The target was YffB, with the sequence: MEQAVYVILLLSRLPQGKTLNSMTISARLGVSQSYLKKIIKALVREHLVDSAPGKNGGFSSARPLSQINMYQVFGAIEGKGSIFNSQYLINDFVEGKDNGNEQECVISEVMDTVEEKLRSALTSVTLDQLLQKIEKIYDISQLDAWIAEVTTPKTVTQG

The starting minibinder was: NNLSSKERWEIYYELKAEASIYDGGFIGTYEEDLARVKELLARTNKLMFAIYDVQQAEGETDELDDQMEKADAVLDKLDDKEDELEELIENQ

Folding the sequences together gives this model.
Amino acid sequence: MEQAVYVILLLSRLPQGKTLNSMTISARLGVSQSYLKKIIKALVREHLVDSAPGKNGGFSSARPLSQINMYQVFGAIEGKGSIFNSQYLINDFVEGKDNGNEQECVISEVMDTVEEKLRSALTSVTLDQLLQKIEKIYDISQLDAWIAEVTTPKTVTQG
Amino acid sequence: NNLSSKERWEIYYELKAEASIYDGGFIGTYEEDLARVKELLARTNKLMFAIYDVQQAEGETDELDDQMEKADAVLDKLDDKEDELEELIENQ
Repeated sequence: MEQAVYVILLLSRLPQGKTLNSMTISARLGVSQSYLKKIIKALVREHLVDSAPGKNGGFSSARPLSQINMYQVFGAIEGKGSIFNSQYLINDFVEGKDNGNEQECVISEVMDTVEEKLRSALTSVTLDQLLQKIEKIYDISQLDAWIAEVTTPKTVTQG
Repeated sequence: NNLSSKERWEIYYELKAEASIYDGGFIGTYEEDLARVKELLARTNKLMFAIYDVQQAEGETDELDDQMEKADAVLDKLDDKEDELEELIENQ
């Protein structure tokens, strides 16, 4: 999840119309090609990153950071299913055969609350808010300089 | 140490041959084959970065683009095998 957030933040810094290929992203972020391709595939599927085909293709931001929240990134990377699935072990633990069956496991009720709080907490944080926090703590001028360098055409005839 | 074009091609053909062992299925336990596939992925990633470094230093050429495309195809095959093995192990 963390790496996916930084991919989106990196691409958001690109000038309009510019893209980065997967090798360039991997090199900048220190992520293997195999892992990066899995991340990007998930982000494109969820419309958080755009893909342009061809030799001059690459990846770019799909939407403004203010329209992307942490829960969307979490869902893309960690999956959209519940983090908890009850096995109804409460029935075995108590040996009471009040297989009332309609009663959820007590632990399921706790985990429903946890999942609701997780969703709410992550939904409340947009990626532009996160970038603003990063910019207050860290100097990102070197990142912007690097972006300017790698998005400028560099074709050198070899001697 | 920068690898020559010949050395990069030799590494590629070695990786392609080793990856093709799995074309007909798996040969060890799933865990043994997964460990081997992960090793091949790491070596393929190193080759791709070696190609990338030359592209950054000397510019892209048709040969370097071809090397990268071919190494990427090996990586993609190995990625698919890794996913398959991880699913098989999870469903044991």

All structures and effects on binding described here were computed, not measured.

## Mutant 1: L75→Q

L75→Q, in the binder's third helix, was predicted to disfavor complex formation. Neither the starting design nor the mutant could be placed reliably on the target, so no contacts explained the difference. The starting design remained the parent sequence.

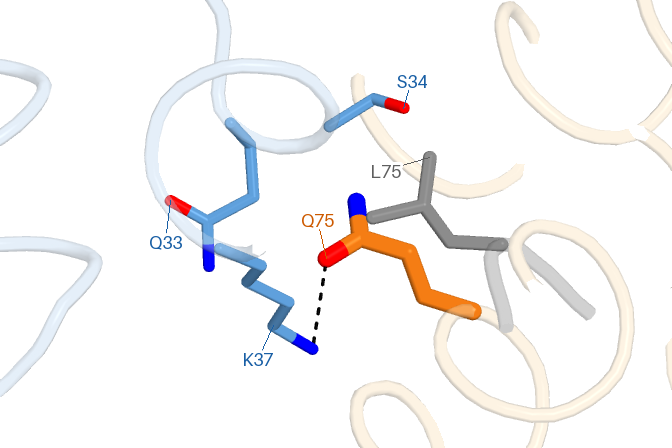
L75→Q with target Q33, S34 and K37, showing the old side chain in gray, the new one in orange and target residues in blue. The close-ups each come from a single predicted structure, whose polar contacts are dashed; the discussion ignores those that don't recur across predictions.

## Mutant 2: N45→D

The predicted affinity conferred by N45→D, in the second helix, exceeded that of the parent sequence. The binder now took up a defined position, with D45 resting against target S32 and hydrogen bonding to the backbone of target Q33. A carboxylate is a good acceptor for backbone NH groups, which may have helped anchor the helix. The change was kept.

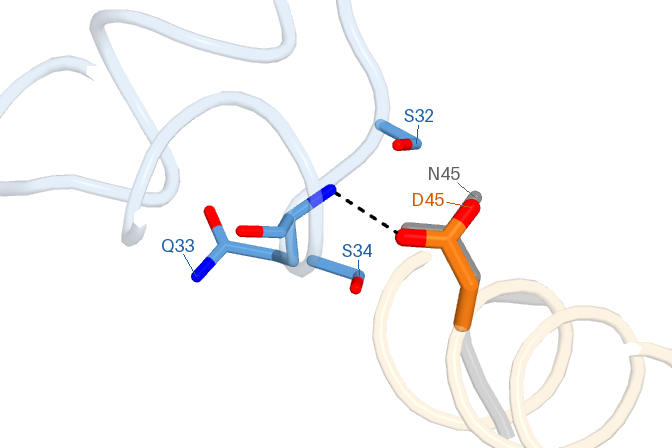
N45→D with target S32, Q33 and S34.

## Mutant 3: E18→Q + D79→L

Modelled binding after E18→Q + D79→L was stronger. In the third helix, D79 had touched and hydrogen bonded to target S34. Leucine gave up that bond but lay against both S34 and K37, suggesting that a nonpolar side chain suited the serine and the lysine's hydrocarbon stem. Binder position 18, in the first helix, made no lasting contact before or after, so L79 was the likelier cause, though it was not tested alone. Both changes were carried forward.

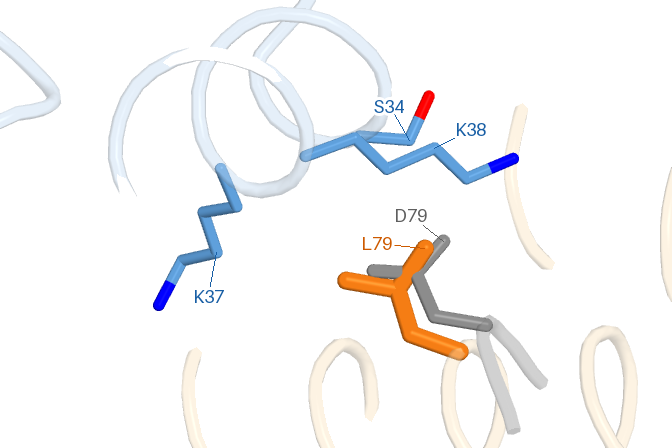
D79→L with target S34, K37 and K38.

## Mutant 4: L75→Q

With L75→Q, now in the updated parent sequence, the computed affinity stayed about where it was. Leucine had touched target Q33 and K37, and glutamine added contact with S34 and a hydrogen bond to K37. Binder D45 also gained hydrogen bonds to target S34 while losing touch with S32. The cost of taking polar groups out of water may have offset the new bonds. The change was not kept.

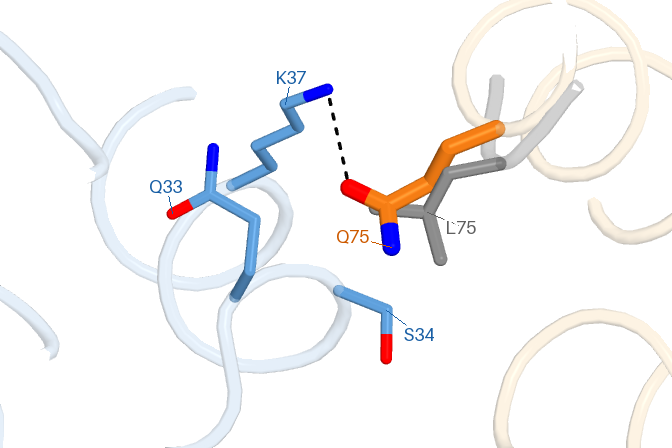
L75→Q with target Q33, S34 and K37.

## Mutant 5: F49→L

F49→L, in the second helix, was predicted to favor complex formation. Phenylalanine had lain across target M23, S26 and A27, whereas leucine touched only M23. Meanwhile, binder D45 settled against target S34 and hydrogen bonded to its backbone and side chain. Leucine perhaps let the helix seat better while still reaching the methionine. This mutant became the parent sequence.

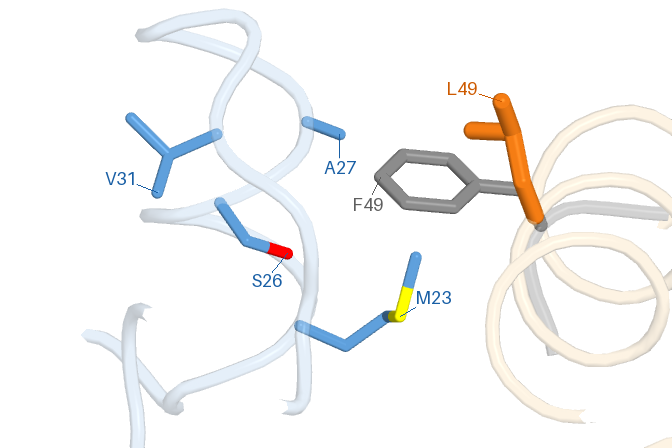
F49→L with target M23, S26, A27 and V31.

## Mutant 6: I27→V + E60→A + L75→Q

The modelled affinity conferred by I27→V + E60→A + L75→Q surpassed that of the parent sequence. Binder positions 27 and 60 lay in loops, with no persistent target contact before or after. Q75 kept the leucine's contacts with target Q33, S34 and K37 and added a hydrogen bond to K37. Elsewhere, binder L41 met target S34, and binder E86 formed a salt bridge with target K38. No single change could be credited, especially as L75→Q alone had not helped earlier. All three were kept.

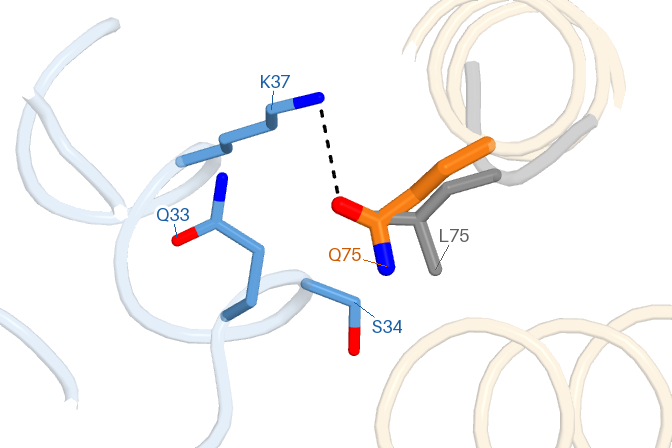
L75→Q with target Q33, S34 and K37.

## Mutant 7: E86→D

Predicted binding after E86→D, in the third helix, was about the same. The shorter aspartate lost the salt bridge to target K38, but the binder's own K38 also ceased to sit near that target lysine. Relief of this repulsion may have balanced the loss, or the bridge may have been worth little. The parent sequence kept E86.

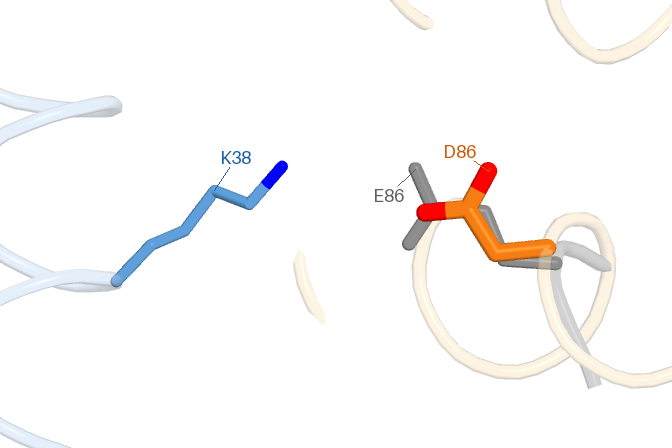
E86→D with target K38.

## Mutant 8: L49→V

With L49→V, the binder's expected affinity for the target fell. Leucine had rested against target M23, which the shorter valine only grazed. Together with the phenylalanine result, this suggested a need for a medium-sized hydrophobic side chain, long enough to reach the methionine but without the bulk of a ring. L49 was retained.

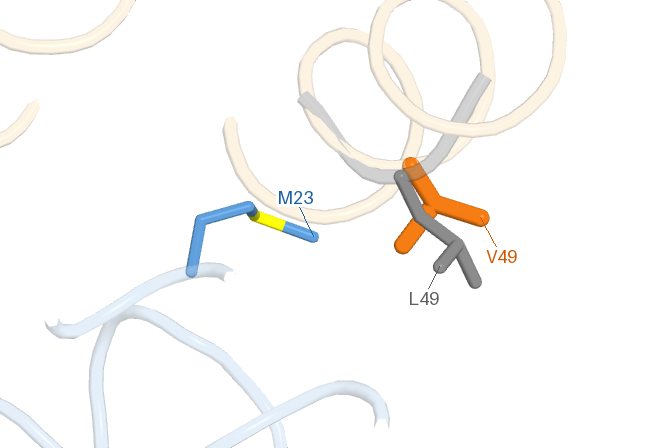
L49→V with target M23.

## Mutant 9: Y52→I

Y52→I, in the second helix, was predicted to strongly disfavor complex formation. Tyrosine had covered target M23 and A27, and with isoleucine no dependable arrangement of the complex emerged. The broad ring probably covered this nonpolar patch in a way that a short, branched side chain could not. The change was discarded.

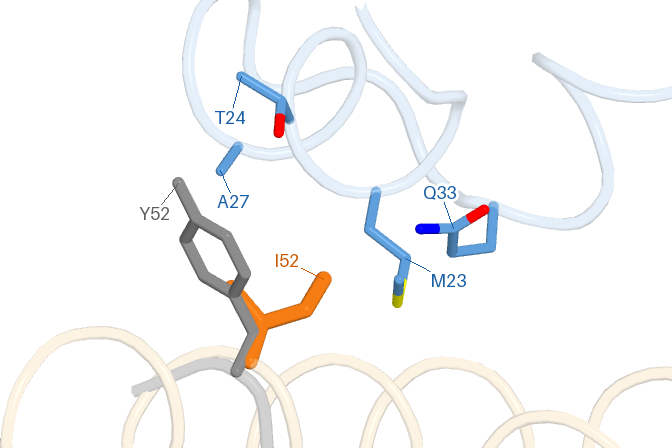
Y52→I with target M23, T24, A27 and Q33.

## Mutant 10: D72→S + Q75→L + L79→T

The computed affinity conferred by D72→S + Q75→L + L79→T trailed far behind that of the parent sequence. All three positions, in the third helix, had engaged target K37. S72 lost the salt bridge to it and L75 no longer touched it, while T79 kept the leucine's contacts with target S34, K37 and K38.

Binder D45 also lost its hydrogen bonds to target S34. New contacts, including binder M48 with target M23 and a hydrogen bond from the backbone of binder D76 to target K37, did not compensate. A looser hold on target K37 and S34 was a plausible cause, but the changes could not be separated. None was kept.

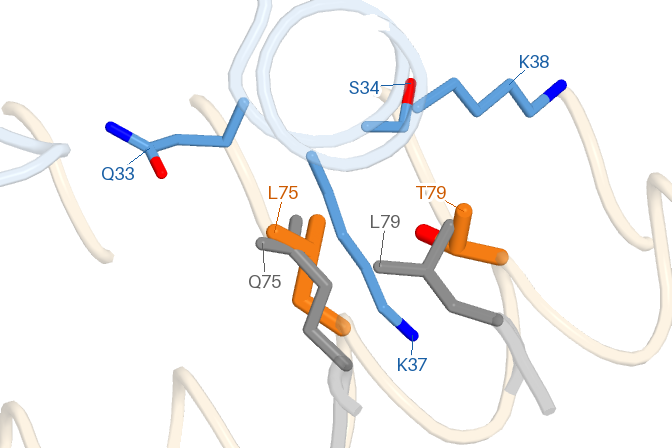
L79→T and Q75→L with target Q33, S34, K37 and K38.

## Mutant 11: M68→F + Q75→F

Modelled binding after M68→F + Q75→F was much weaker. M68, in the third helix, had touched target M23, and Q75 had lain against target Q33, S34 and K37, hydrogen bonding to the lysine. The mutant could not be positioned with confidence. Either rigid ring might have crowded the interface, and phenylalanine could not replace the hydrogen bond. The parent sequence was unchanged.

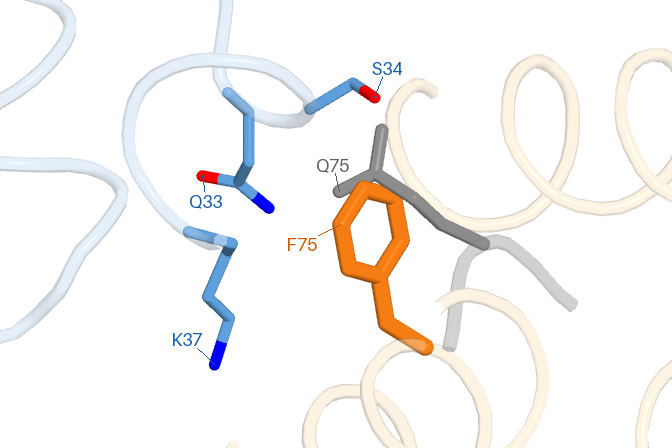
Q75→F with target Q33, S34 and K37.

## Mutant 12: D76→M

With D76→M, in the third helix, the predicted affinity dropped. Methionine still touched target K37 but could not form the aspartate's salt bridge, and binder Q75 no longer lay against that lysine. Nonpolar contact appeared to be a poor substitute for charge pairing here, and D76 stayed.

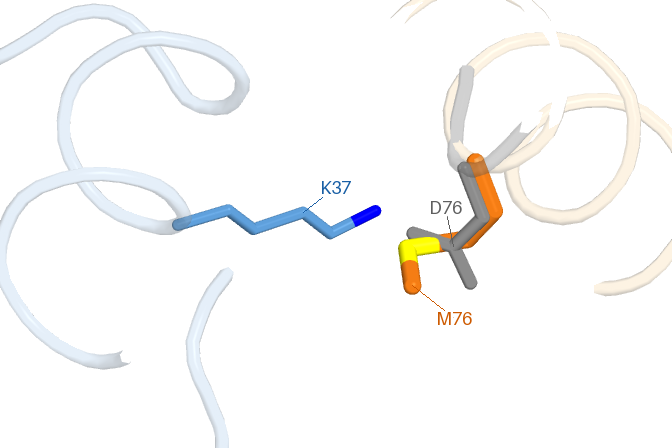
D76→M with target K37.

## Mutant 13: E86→Q

E86→Q was predicted to leave complex formation essentially unaffected. The neutral glutamine made no stable target contact, so the salt bridge to target K38 disappeared, as did the close approach of binder K38 to the same residue. As with aspartate, this suggested that the bridge brought little net benefit. The change was not adopted.

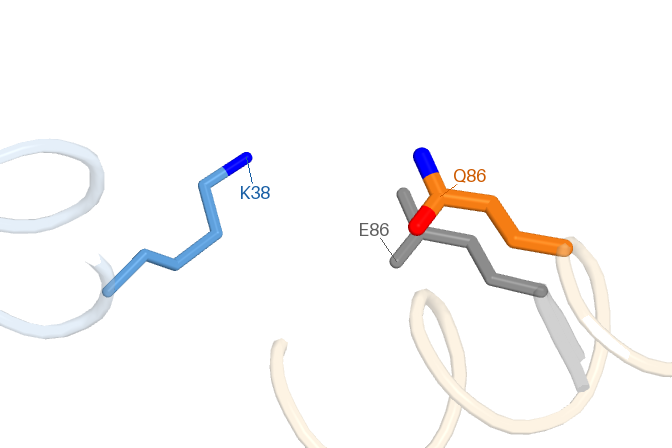
E86→Q with target K38.

## Mutant 14: Y52→W + L79→N

The expected affinity conferred by Y52→W + L79→N fell far short of that of the parent sequence. Y52 had covered target M23 and A27, and L79 had met target S34, K37 and K38, but the mutant had no reliable binding geometry. Tryptophan may have been too large, asparagine too polar, or both. Neither change was kept.

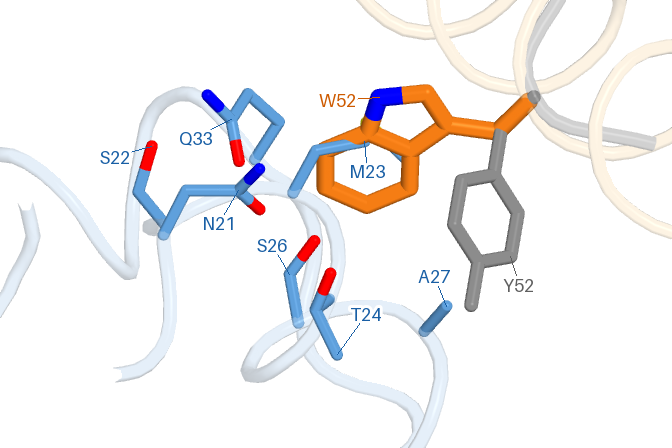
Y52→W, laid onto the parent sequence's pose, with target residues including M23, T24, A27 and Q33.

## Mutant 15: Q75→Y

Computed binding after Q75→Y was far weaker. Tyrosine still touched target Q33, S34 and K37, but hydrogen bonded to the S34 backbone instead of to K37, and the binder shifted. Binder L41 left target S34, and binder D45 traded its bond to the target Q33 backbone for one to the side chain. Binder D80 gained a salt bridge with target K41, yet the ring seemed to have forced a poorer overall fit. Q75 was retained.

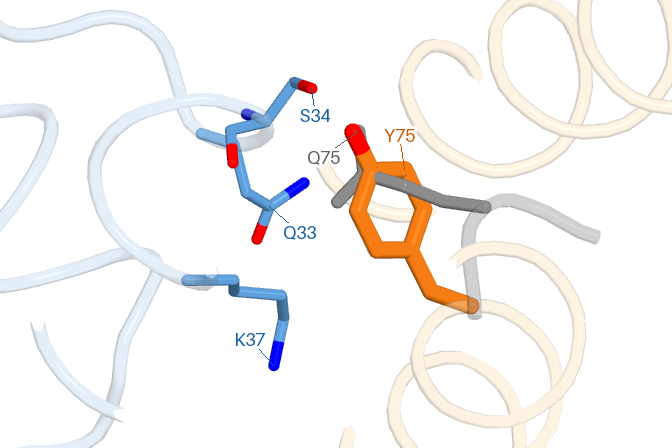
Q75→Y with target Q33, S34 and K37.

## Mutant 16: D72→E + Q75→L + L79→D

With D72→E + Q75→L + L79→D, the modelled affinity fell sharply. In the parent sequence, these positions had given target K37 a salt bridge, a hydrogen bond and nonpolar contact, respectively. The mutant's placement was too uncertain for its contacts to explain the loss. Aspartate at 79 reversed part of mutant 3 and may have contributed, but its effect was not isolated. All three changes were dropped.

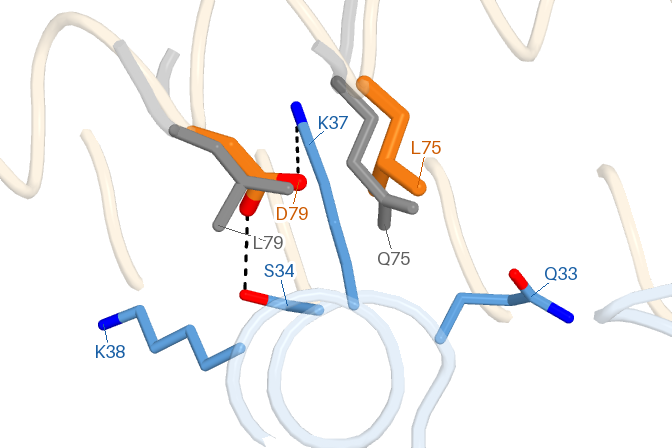
L79→D and Q75→L with target Q33, S34, K37 and K38.

## Mutant 17: L79→F

L79→F was predicted to disfavor complex formation by a wide margin. Leucine had fitted against target S34, K37 and K38, whereas phenylalanine left the binder without a well-defined position. Since both are hydrophobic, the ring's size or shape was the probable problem. L79 stayed.

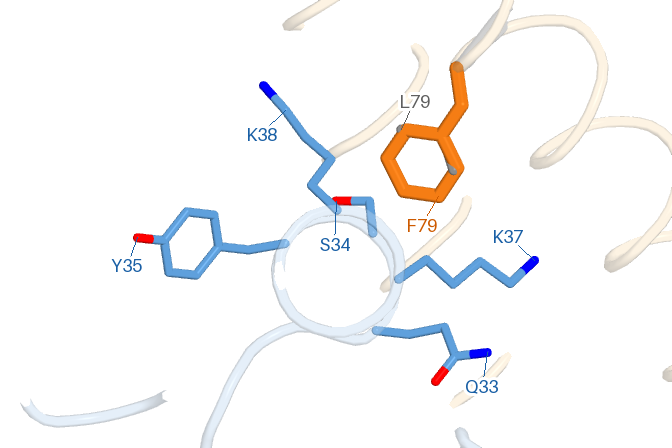
L79→F, laid onto the parent sequence's pose, with target Q33, S34, Y35, K37 and K38.

## What the predictions favored

The best design overall was mutant 6: NNLSSKERWEIYYELKAQASIYDGGFVGTYEEDLARVKELLARTDKLMLAIYDVQQAEGATDELDDQMEKADAVQDKLLDKEDELEELIENQ

It carried E18→Q + I27→V + N45→D + F49→L + E60→A + L75→Q + D79→L. Its interface was modelled with confidence, and its predicted binding was far stronger than that of the starting design.

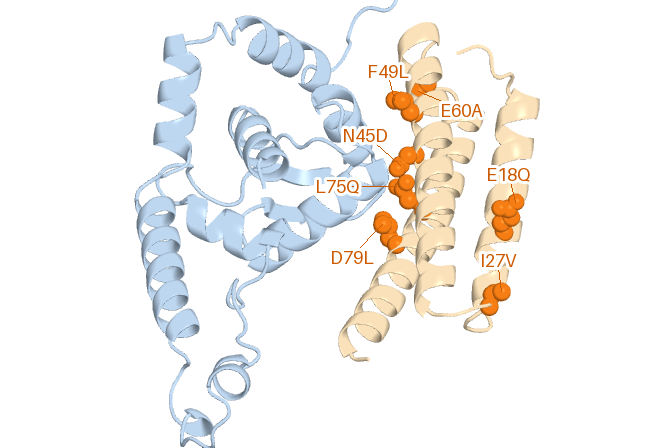
The final complex, with the target pale blue, the binder pale orange and side chains that differ from the start as orange spheres.

The predictions favored an interface carried by the binder's second and third helices. Aspartate at 45 hydrogen bonded to target Q33 and S34, with binder L41 and M48 in contact alongside. The nonpolar patch at target M23 and A27 was best served by leucine at 49 and tyrosine at 52, joined by binder M68.

Around target K37, the favored arrangement was aspartates at 72 and 76 and leucine at 79. Glutamine at 75 added a hydrogen bond, though alone it showed no advantage over leucine. Binder E82 and D83 paired with target K38 and K41, respectively, but were never varied, and the salt bridge from binder E86 appeared dispensable.

The predictions argued against aromatic rings at 49, 75 and 79, against valine at 49 or isoleucine at 52, and against trading the charge at 76 for a hydrophobic side chain. Overall, they favored closely sized nonpolar side chains, with acidic residues placed to meet the target's backbone and lysines.